# Fitting a minibinder to a winged helix-turn-helix domain

How do you grip a surface that mixes flexible, positively charged side chains with small greasy patches and exposed backbone? Charges need partners, hydrophobic groups need cover, and hydrogen bonds need precise geometry. That is the problem posed by this site on a winged helix-turn-helix domain-containing protein from Arcobacteraceae.

The target sequence: MYENENEITLTKSERNLLFLLLNNRGKKITHNQIEEFVYSGVAKTSVAIRTLIKRLRAKLPKDTIKNILDEGYYIK

The starting minibinder, 90 residues long: SKKDELKAKLDRTAADLVENINNIRAAGNEDDDDFINEAYYDALTEIDEVEEELRALPEEERDPEVEQMIIDLRAEVRRRKAAHLARIAQ

Computed backbone of the complex, before any changes:
């Protein structure tokens, strides 16, 4: 499928995170919001959250996901 | 030093995996293979990241101890994942 050249196959967590970010464009998404929406409230370490973000970023156009100070993320 | 930095990252990866598994267990989700696969996938991704940093160094700066730690940790993570999923399947 050509989606892997232009649209990458996403895991369930990556798809849910992308959906959360796209539905909240321009707004900061916090660690707690990711836990609630992506992981059904199961606690995750900051390392695990950054790793999920890294995996999603690798599958999106550059500079799609921005960092905000104090561990926040958003899509413009 | 760079080798101490890489060792610390591997130690953190191991500790974070344990913490994330414990959080899954505390939430009552330890039999949910999606949560378990995700936790181990994250740990393996973090180990790959450390390996990339090591390979970016000149060959003479690549500490054999860090190389061995990467090998050992990856094997242990894979072994724990297999054991956990096997328990779920029982």

Binder helix 1 runs along the target's V42, A43 and T45, in a loop, and reaches V47. Binder helix 2 faces the target's K12, S13, Y39, T51, K54 and R55. Each round makes substitutions in the incumbent, the best design so far, and is judged against it. Every structure and binding outcome here comes from computed predictions, not measurements.

## Round 1: N20->D/N23->E/Y41->F/E49->S

How do these four substitutions affect recognition of the target? Recognition is predicted to suffer.

In the incumbent, binder N20 and N23 hydrogen bond to the target's loop backbone at T45 and A43. Binder Y41 rests against target R55, and binder E49 forms a salt bridge with target K54. The variant cannot be placed reliably. Trading amides for acids removes hydrogen bond donors, and serine cannot make a salt bridge, but no single change can be blamed.

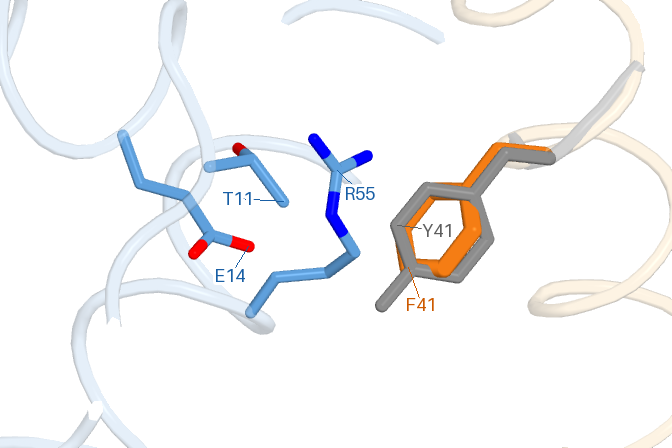
Y41->F overlaid on the earlier design's pose near target T11, E14 and R55, with the old side chain gray, the new one orange and target residues blue. Here and below, any dashes link polar atoms that lie close in one sampled model; some don't hold up in repeat predictions, and the text doesn't count them.

## Round 2: E19->L/F35->M/T45->A/E49->S

What is the verdict on this combination? Unfavourable: predicted binding goes down.

Binder E19 touches target T45, binder F35 lies against target Y39 and V42, and binder T45 meets target T51. These substitutions remove an aromatic ring, trim a small contact residue and again take away the partner of target K54. No dependable binding position emerges, so their separate effects are unknown.

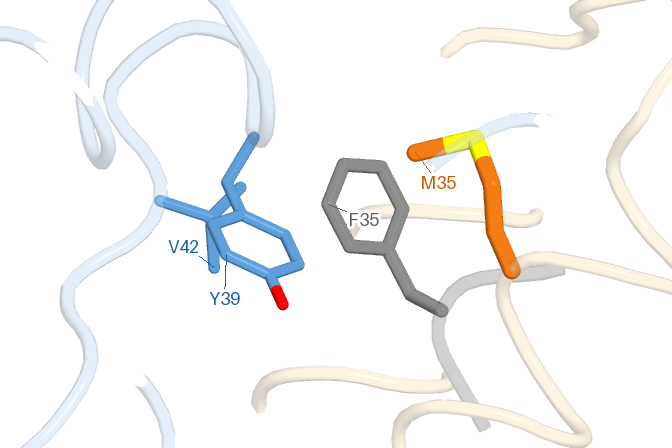
F35->M beside target Y39 and V42.

## Round 3: N23->Q

Would this variant bind more weakly than the incumbent, or more strongly? More weakly, by prediction.

Binder N23 touches target A43 and hydrogen bonds to its backbone. Glutamine offers the same amide one carbon farther out, which may be an awkward reach in this design. The modelled complex is too uncertain to confirm that.

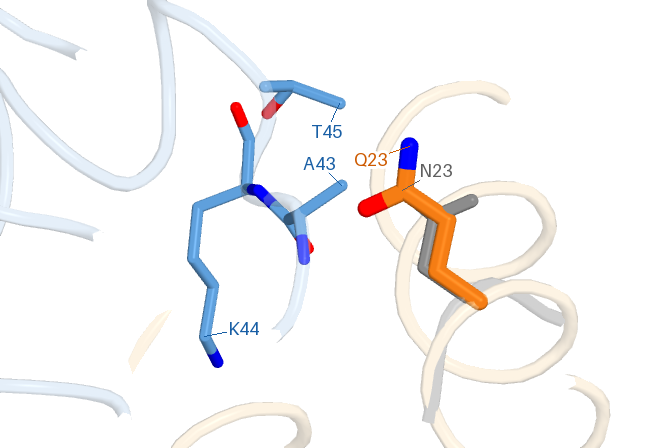
N23->Q overlaid on the earlier design's pose, with target A43, K44 and T45.

## Round 4: E38->D

True or false: this substitution strengthens binding. True, according to the prediction, and the variant becomes the incumbent.

Aspartate keeps everything the glutamate had: hydrogen bonds to target S13 and Y39, contact with Y39 and a salt bridge to R55. Nearby, binder D34 now also presses against its salt bridge partner, target K12. A plausible reading is that the shorter acid satisfies the same partners with less flexibility to give up on binding.

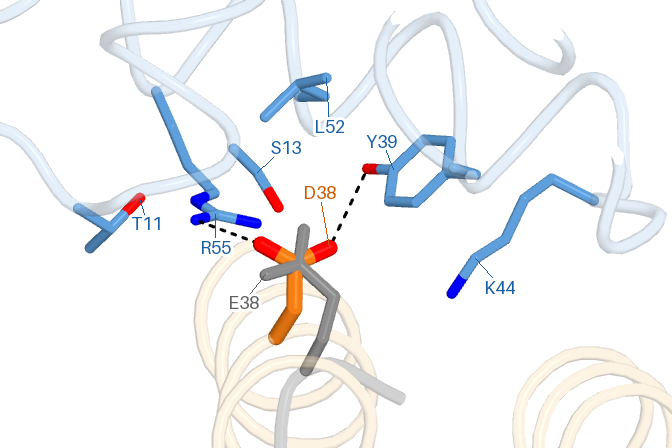
E38->D among target residues including S13, Y39 and R55.

## Round 5: D16->H/D34->E/A39->L/E46->F

How is binding affected by these four? Negatively, with a large predicted drop.

Binder D16 sits against target T45 and V47, binder D34 pairs with target K12, and binder A39 only grazes target K44. Binder E46 contacts target V47 and hydrogen bonds to T51, a bond phenylalanine cannot make. All four replacements are larger, so crowding is possible, but the variant yields no trustworthy arrangement to inspect.

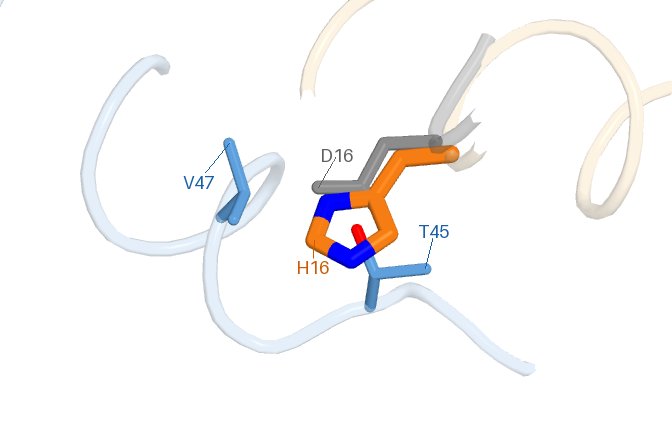
D16->H overlaid on the earlier design's pose beside target T45 and V47.

## Round 6: N23->Q

What is the expected effect of this substitution now that the binder carries D38? It is expected to diminish binding sharply.

The incumbent's N23 still bonds to the backbone of target A43, while the glutamine variant again fails to settle on the target. The shorter acid on helix 2 does not appear to make room for a longer amide on helix 1.

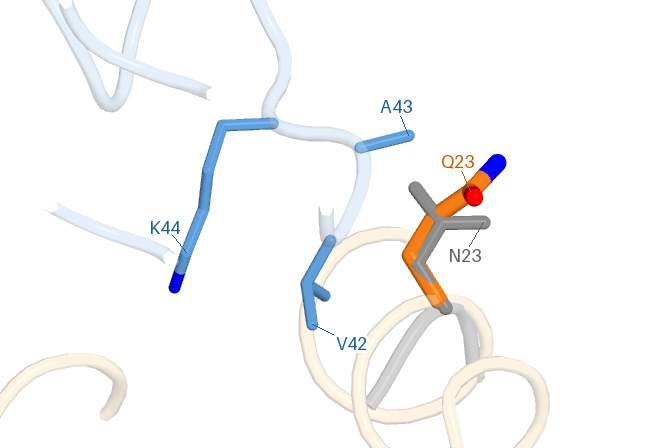
N23->Q overlaid on the earlier design's pose, with target V42, A43 and K44.

## Round 7: E19->L

What does leucine here do to recognition? Recognition worsens in the prediction.

Binder E19 leans on target T45 without a salt bridge, so a hydrophobic replacement might seem harmless. Yet the variant's placement becomes unreliable. Threonine carries a hydroxyl as well as a methyl group, and may prefer an unbranched neighbour with a polar tip.

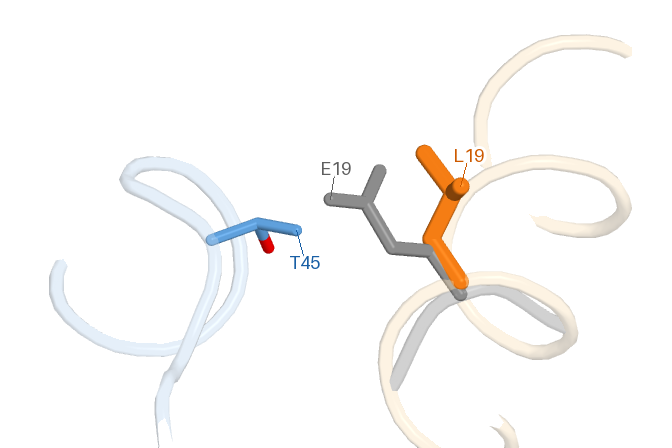
E19->L next to target T45.

## Round 8: F35->T

What verdict does threonine earn here? Strongly unfavourable: computed binding falls a long way.

Binder F35 spreads its ring across target Y39 and V42, a hydrophobic contact in a largely polar interface. Threonine is probably too short and too polar to cover that patch, and no convincing complex is found. F35 stays.

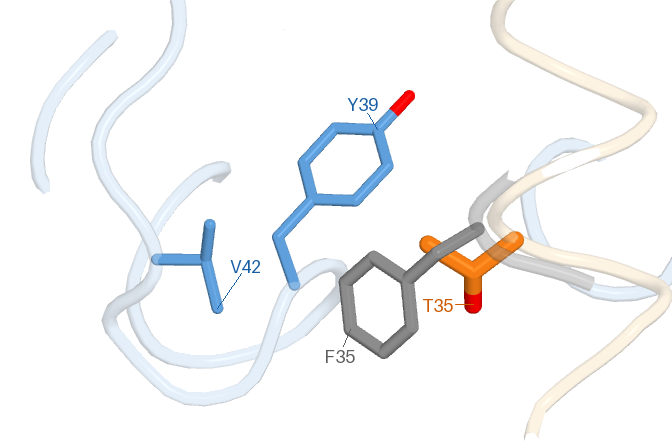
F35->T beside target Y39 and V42.

## Round 9: E19->D

Is the aspartate variant weaker or stronger than the incumbent? Much weaker, the prediction says.

The charge is unchanged, but binder position 19 loses one carbon of the chain that reaches target T45. The variant has no well-defined binding position. Length therefore seems to matter, although aspartate's poorer fit in helices could also contribute. The same shortening that helps at position 38 hurts here.

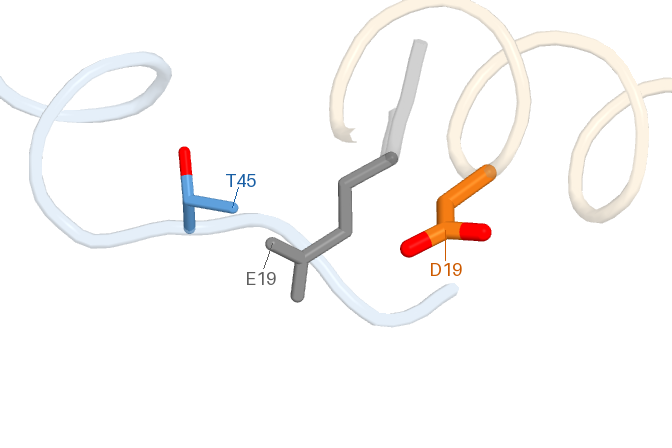
E19->D next to target T45.

## Round 10: E19->Y

True or false: tyrosine here tightens binding. False; predicted binding gets weaker.

Binder Y19 keeps the contact with target T45, but its neighbours pay. Binder D16 loses touch with target V47, N20 loses a hydrogen bond to target T45, and N23 no longer nestles against target A43. The bulky ring seems to nudge helix 1 out of its fit along the loop.

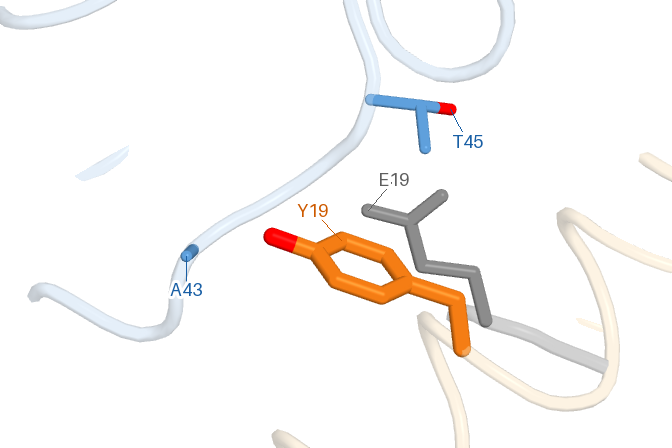
E19->Y with target A43 and T45.

## Round 11: N20->Y/Y41->E/D42->N/T45->Y

How does binding respond to this set? Badly, with a steep predicted decline.

Binder N20 hydrogen bonds to both the backbone and side chain of target T45. On helix 2, binder Y41, D42 and T45 all engage target R55, with Y41 also touching T11 and the other two touching T51. Putting tyrosines in two small residues' places could disrupt both areas. With no reliable structure and four simultaneous changes, none can be judged alone.

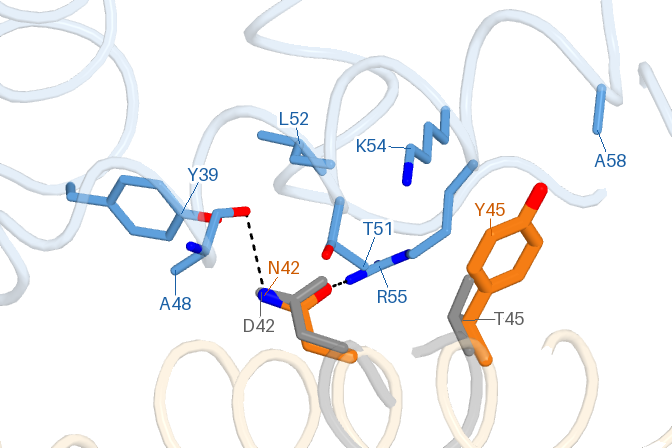
D42->N and T45->Y among target residues including A48, T51, K54 and R55.

## Round 12: D32->R

What should we expect from this charge reversal? It is expected to enhance binding, and R32 is carried forward.

Neither residue at binder position 32 makes a lasting contact with the target. Instead, binder D31 gains a salt bridge to target K12, while binder N23, A27 and D34 lose close contacts with target A43, V42 and K12, respectively. Arginine interrupts a run of acids from binder E30 to D34, so it may ease local repulsion and reposition D31. Any benefit looks indirect.

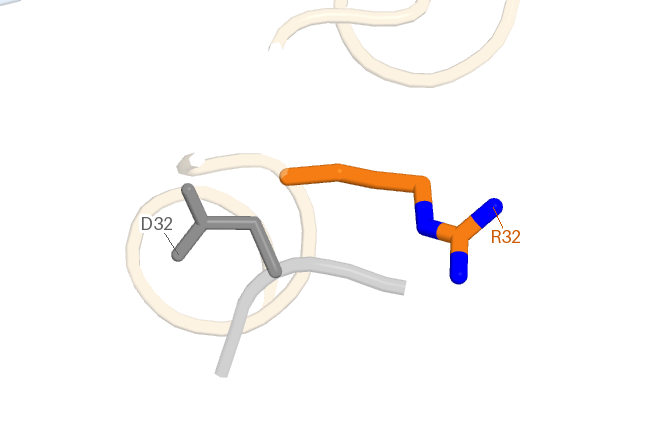
D32->R, with no target residue close enough to be drawn.

## Round 13: N23->Q

How does glutamine affect recognition with R32 in place? Predicted recognition suffers greatly.

Binder N23's hydrogen bond to the backbone of target A43 gives way to a Q23 that merely brushes V42 and A43. Binder D16 loses contact with target V47, E19 with target T45, and N20 loses its bond to that threonine's backbone. In this setting, one extra carbon appears to loosen much of helix 1.

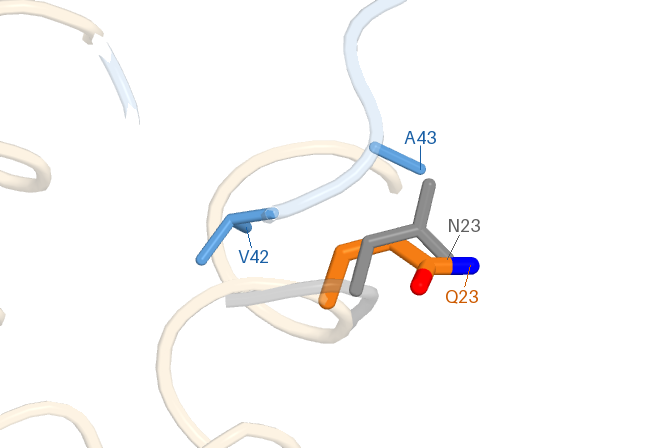
N23->Q beside target V42 and A43.

## Round 14: R12->E

What is the verdict on swapping this base for an acid? Favourable: predicted binding rises, and the variant takes over as incumbent.

Binder position 12 touches target V47 before and after, so the contacts do not explain the gain. One possibility is that a negative charge suits a target face rich in lysine and arginine.

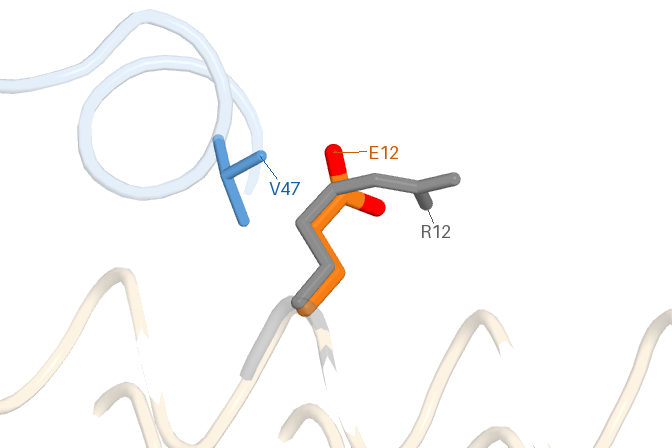
R12->E next to target V47.

## Round 15: N23->Q

With E12 on board, does the glutamine variant bind more weakly or more strongly? More weakly, most likely.

Binder Q23 lies against target A43 in the model but lacks the backbone hydrogen bond that N23 makes. Simple contact seems a poor exchange for a well-aimed amide, and the incumbent stands.

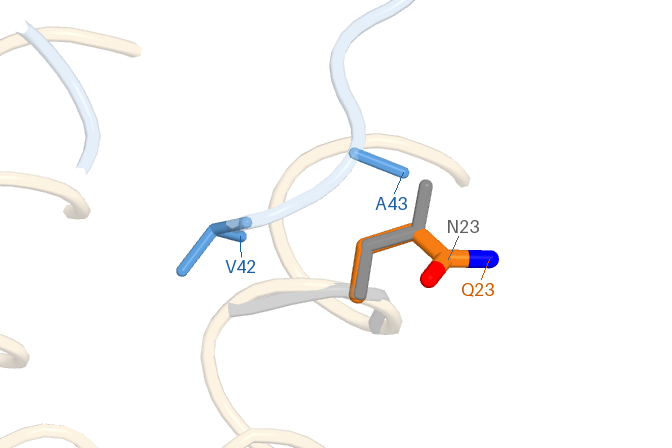
N23->Q with target V42 and A43.

## Round 16: E19->Q/N23->Q/E30->K/D42->N

True or false: together these strengthen binding. True in the prediction, and all four enter the incumbent.

Binder Q19 keeps the length of glutamate and its contact with target T45. Binder Q23 now both touches target A43 and bonds to its backbone. Binder N42 trades the aspartate's salt bridge with target R55 for a hydrogen bond, stays against T51 and adds a bond to the backbone of A48, as an amide donor can. Position 30, in a binder loop, has no persistent target contact either way.

Elsewhere, binder A27 and N29 close on target V42 and binder D38 regains close contact with target Y39, while binder E12 leaves target V47. The gain belongs to the set as a whole.

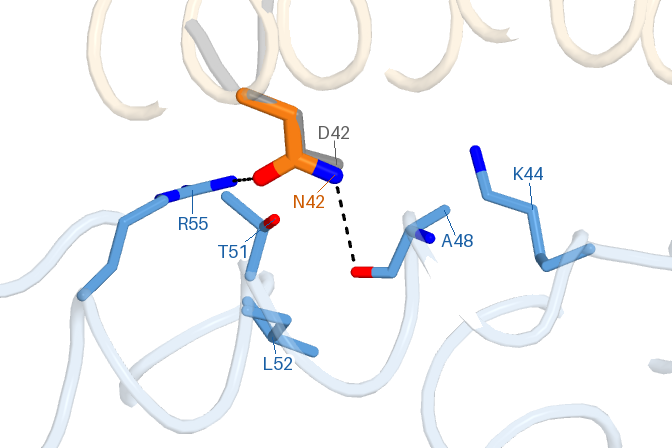
D42->N among target residues including A48, T51 and R55.

## Round 17: F35->N

What happens to binding with asparagine here? It is predicted to fall heavily.

Binder F35 now covers target Y39, S40 and V42, and without it the binder finds no secure placement. As with threonine, a small polar side chain probably cannot replace the ring's broad hydrophobic surface.

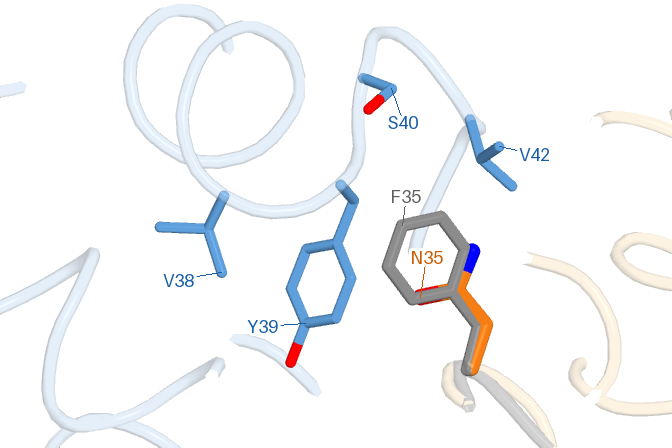
F35->N overlaid on the earlier design's pose, with target V38, Y39, S40 and V42.

## Round 18: Q23->N

What is the expected effect of restoring asparagine? Essentially none on predicted binding, so the incumbent keeps Q23.

Both amides touch target A43 and bond to its backbone, though the reversion loses binder N29's contact with target V42. Glutamine thus seems tolerated in this background, without being the source of round 16's gain. The hydrogen bond appears to matter more than which amide makes it.

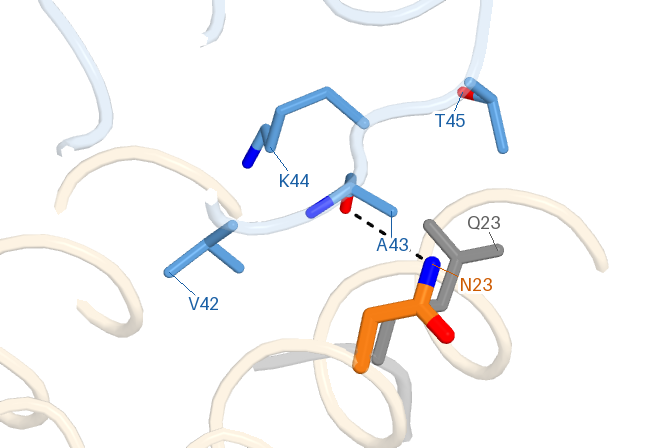
Q23->N with target V42, A43, K44 and T45.

## What this target wants from a binder

The best design comes from round 16 and carries R12->E/E19->Q/N23->Q/E30->K/D32->R/E38->D/D42->N. Its predicted binding is far better than the starting design's, and its interface is modelled with confidence.

Its sequence: SKKDELKAKLDETAADLVQNINQIRAAGNKDRDDFINDAYYNALTEIDEVEEELRALPEEERDPEVEQMIIDLRAEVRRRKAAHLARIAQ

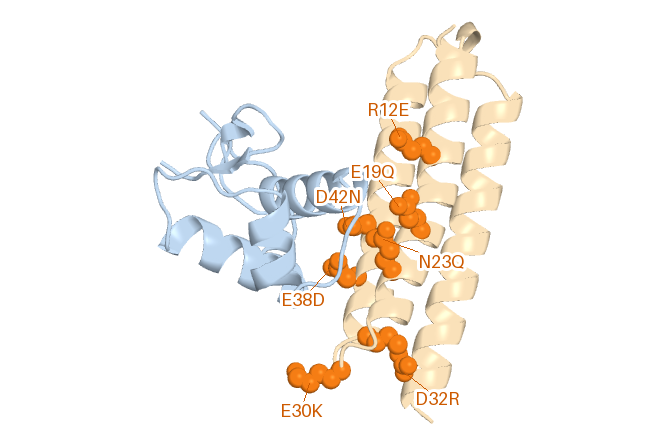
The whole final complex, with the target pale blue, the binder pale orange and side chains that differ from the start as orange spheres.

Along the target's loop, the predictions favor polar side chains of the right reach. Binder D16 and N20 hydrogen bond to target T45, and an amide at binder position 23 bonds to the backbone of A43. Asparagine is the safer choice there, since glutamine fits only in the last background tested. Position 19 suits glutamate or, in the winning combination, glutamine.

On helix 2, the predictions favor phenylalanine at position 35 over target Y39 and V42, and a short acid at 38 joining target S13, Y39 and R55. The best model also pairs binder D34 with target K12 and binder E49 with target K54. Binder Y41, N42, T45 and E46 gather around target T51 and R55, with Y41 also bonding to K59. These positions are changed only in groups, so their individual importance is less certain. At the margins, glutamate at binder position 12 and arginine at 32 are each favored.

The predictions argue against small polar residues at binder position 35, against leucine, tyrosine or aspartate at 19, and against changes that cost helix 1 its hydrogen bonds to the target's loop.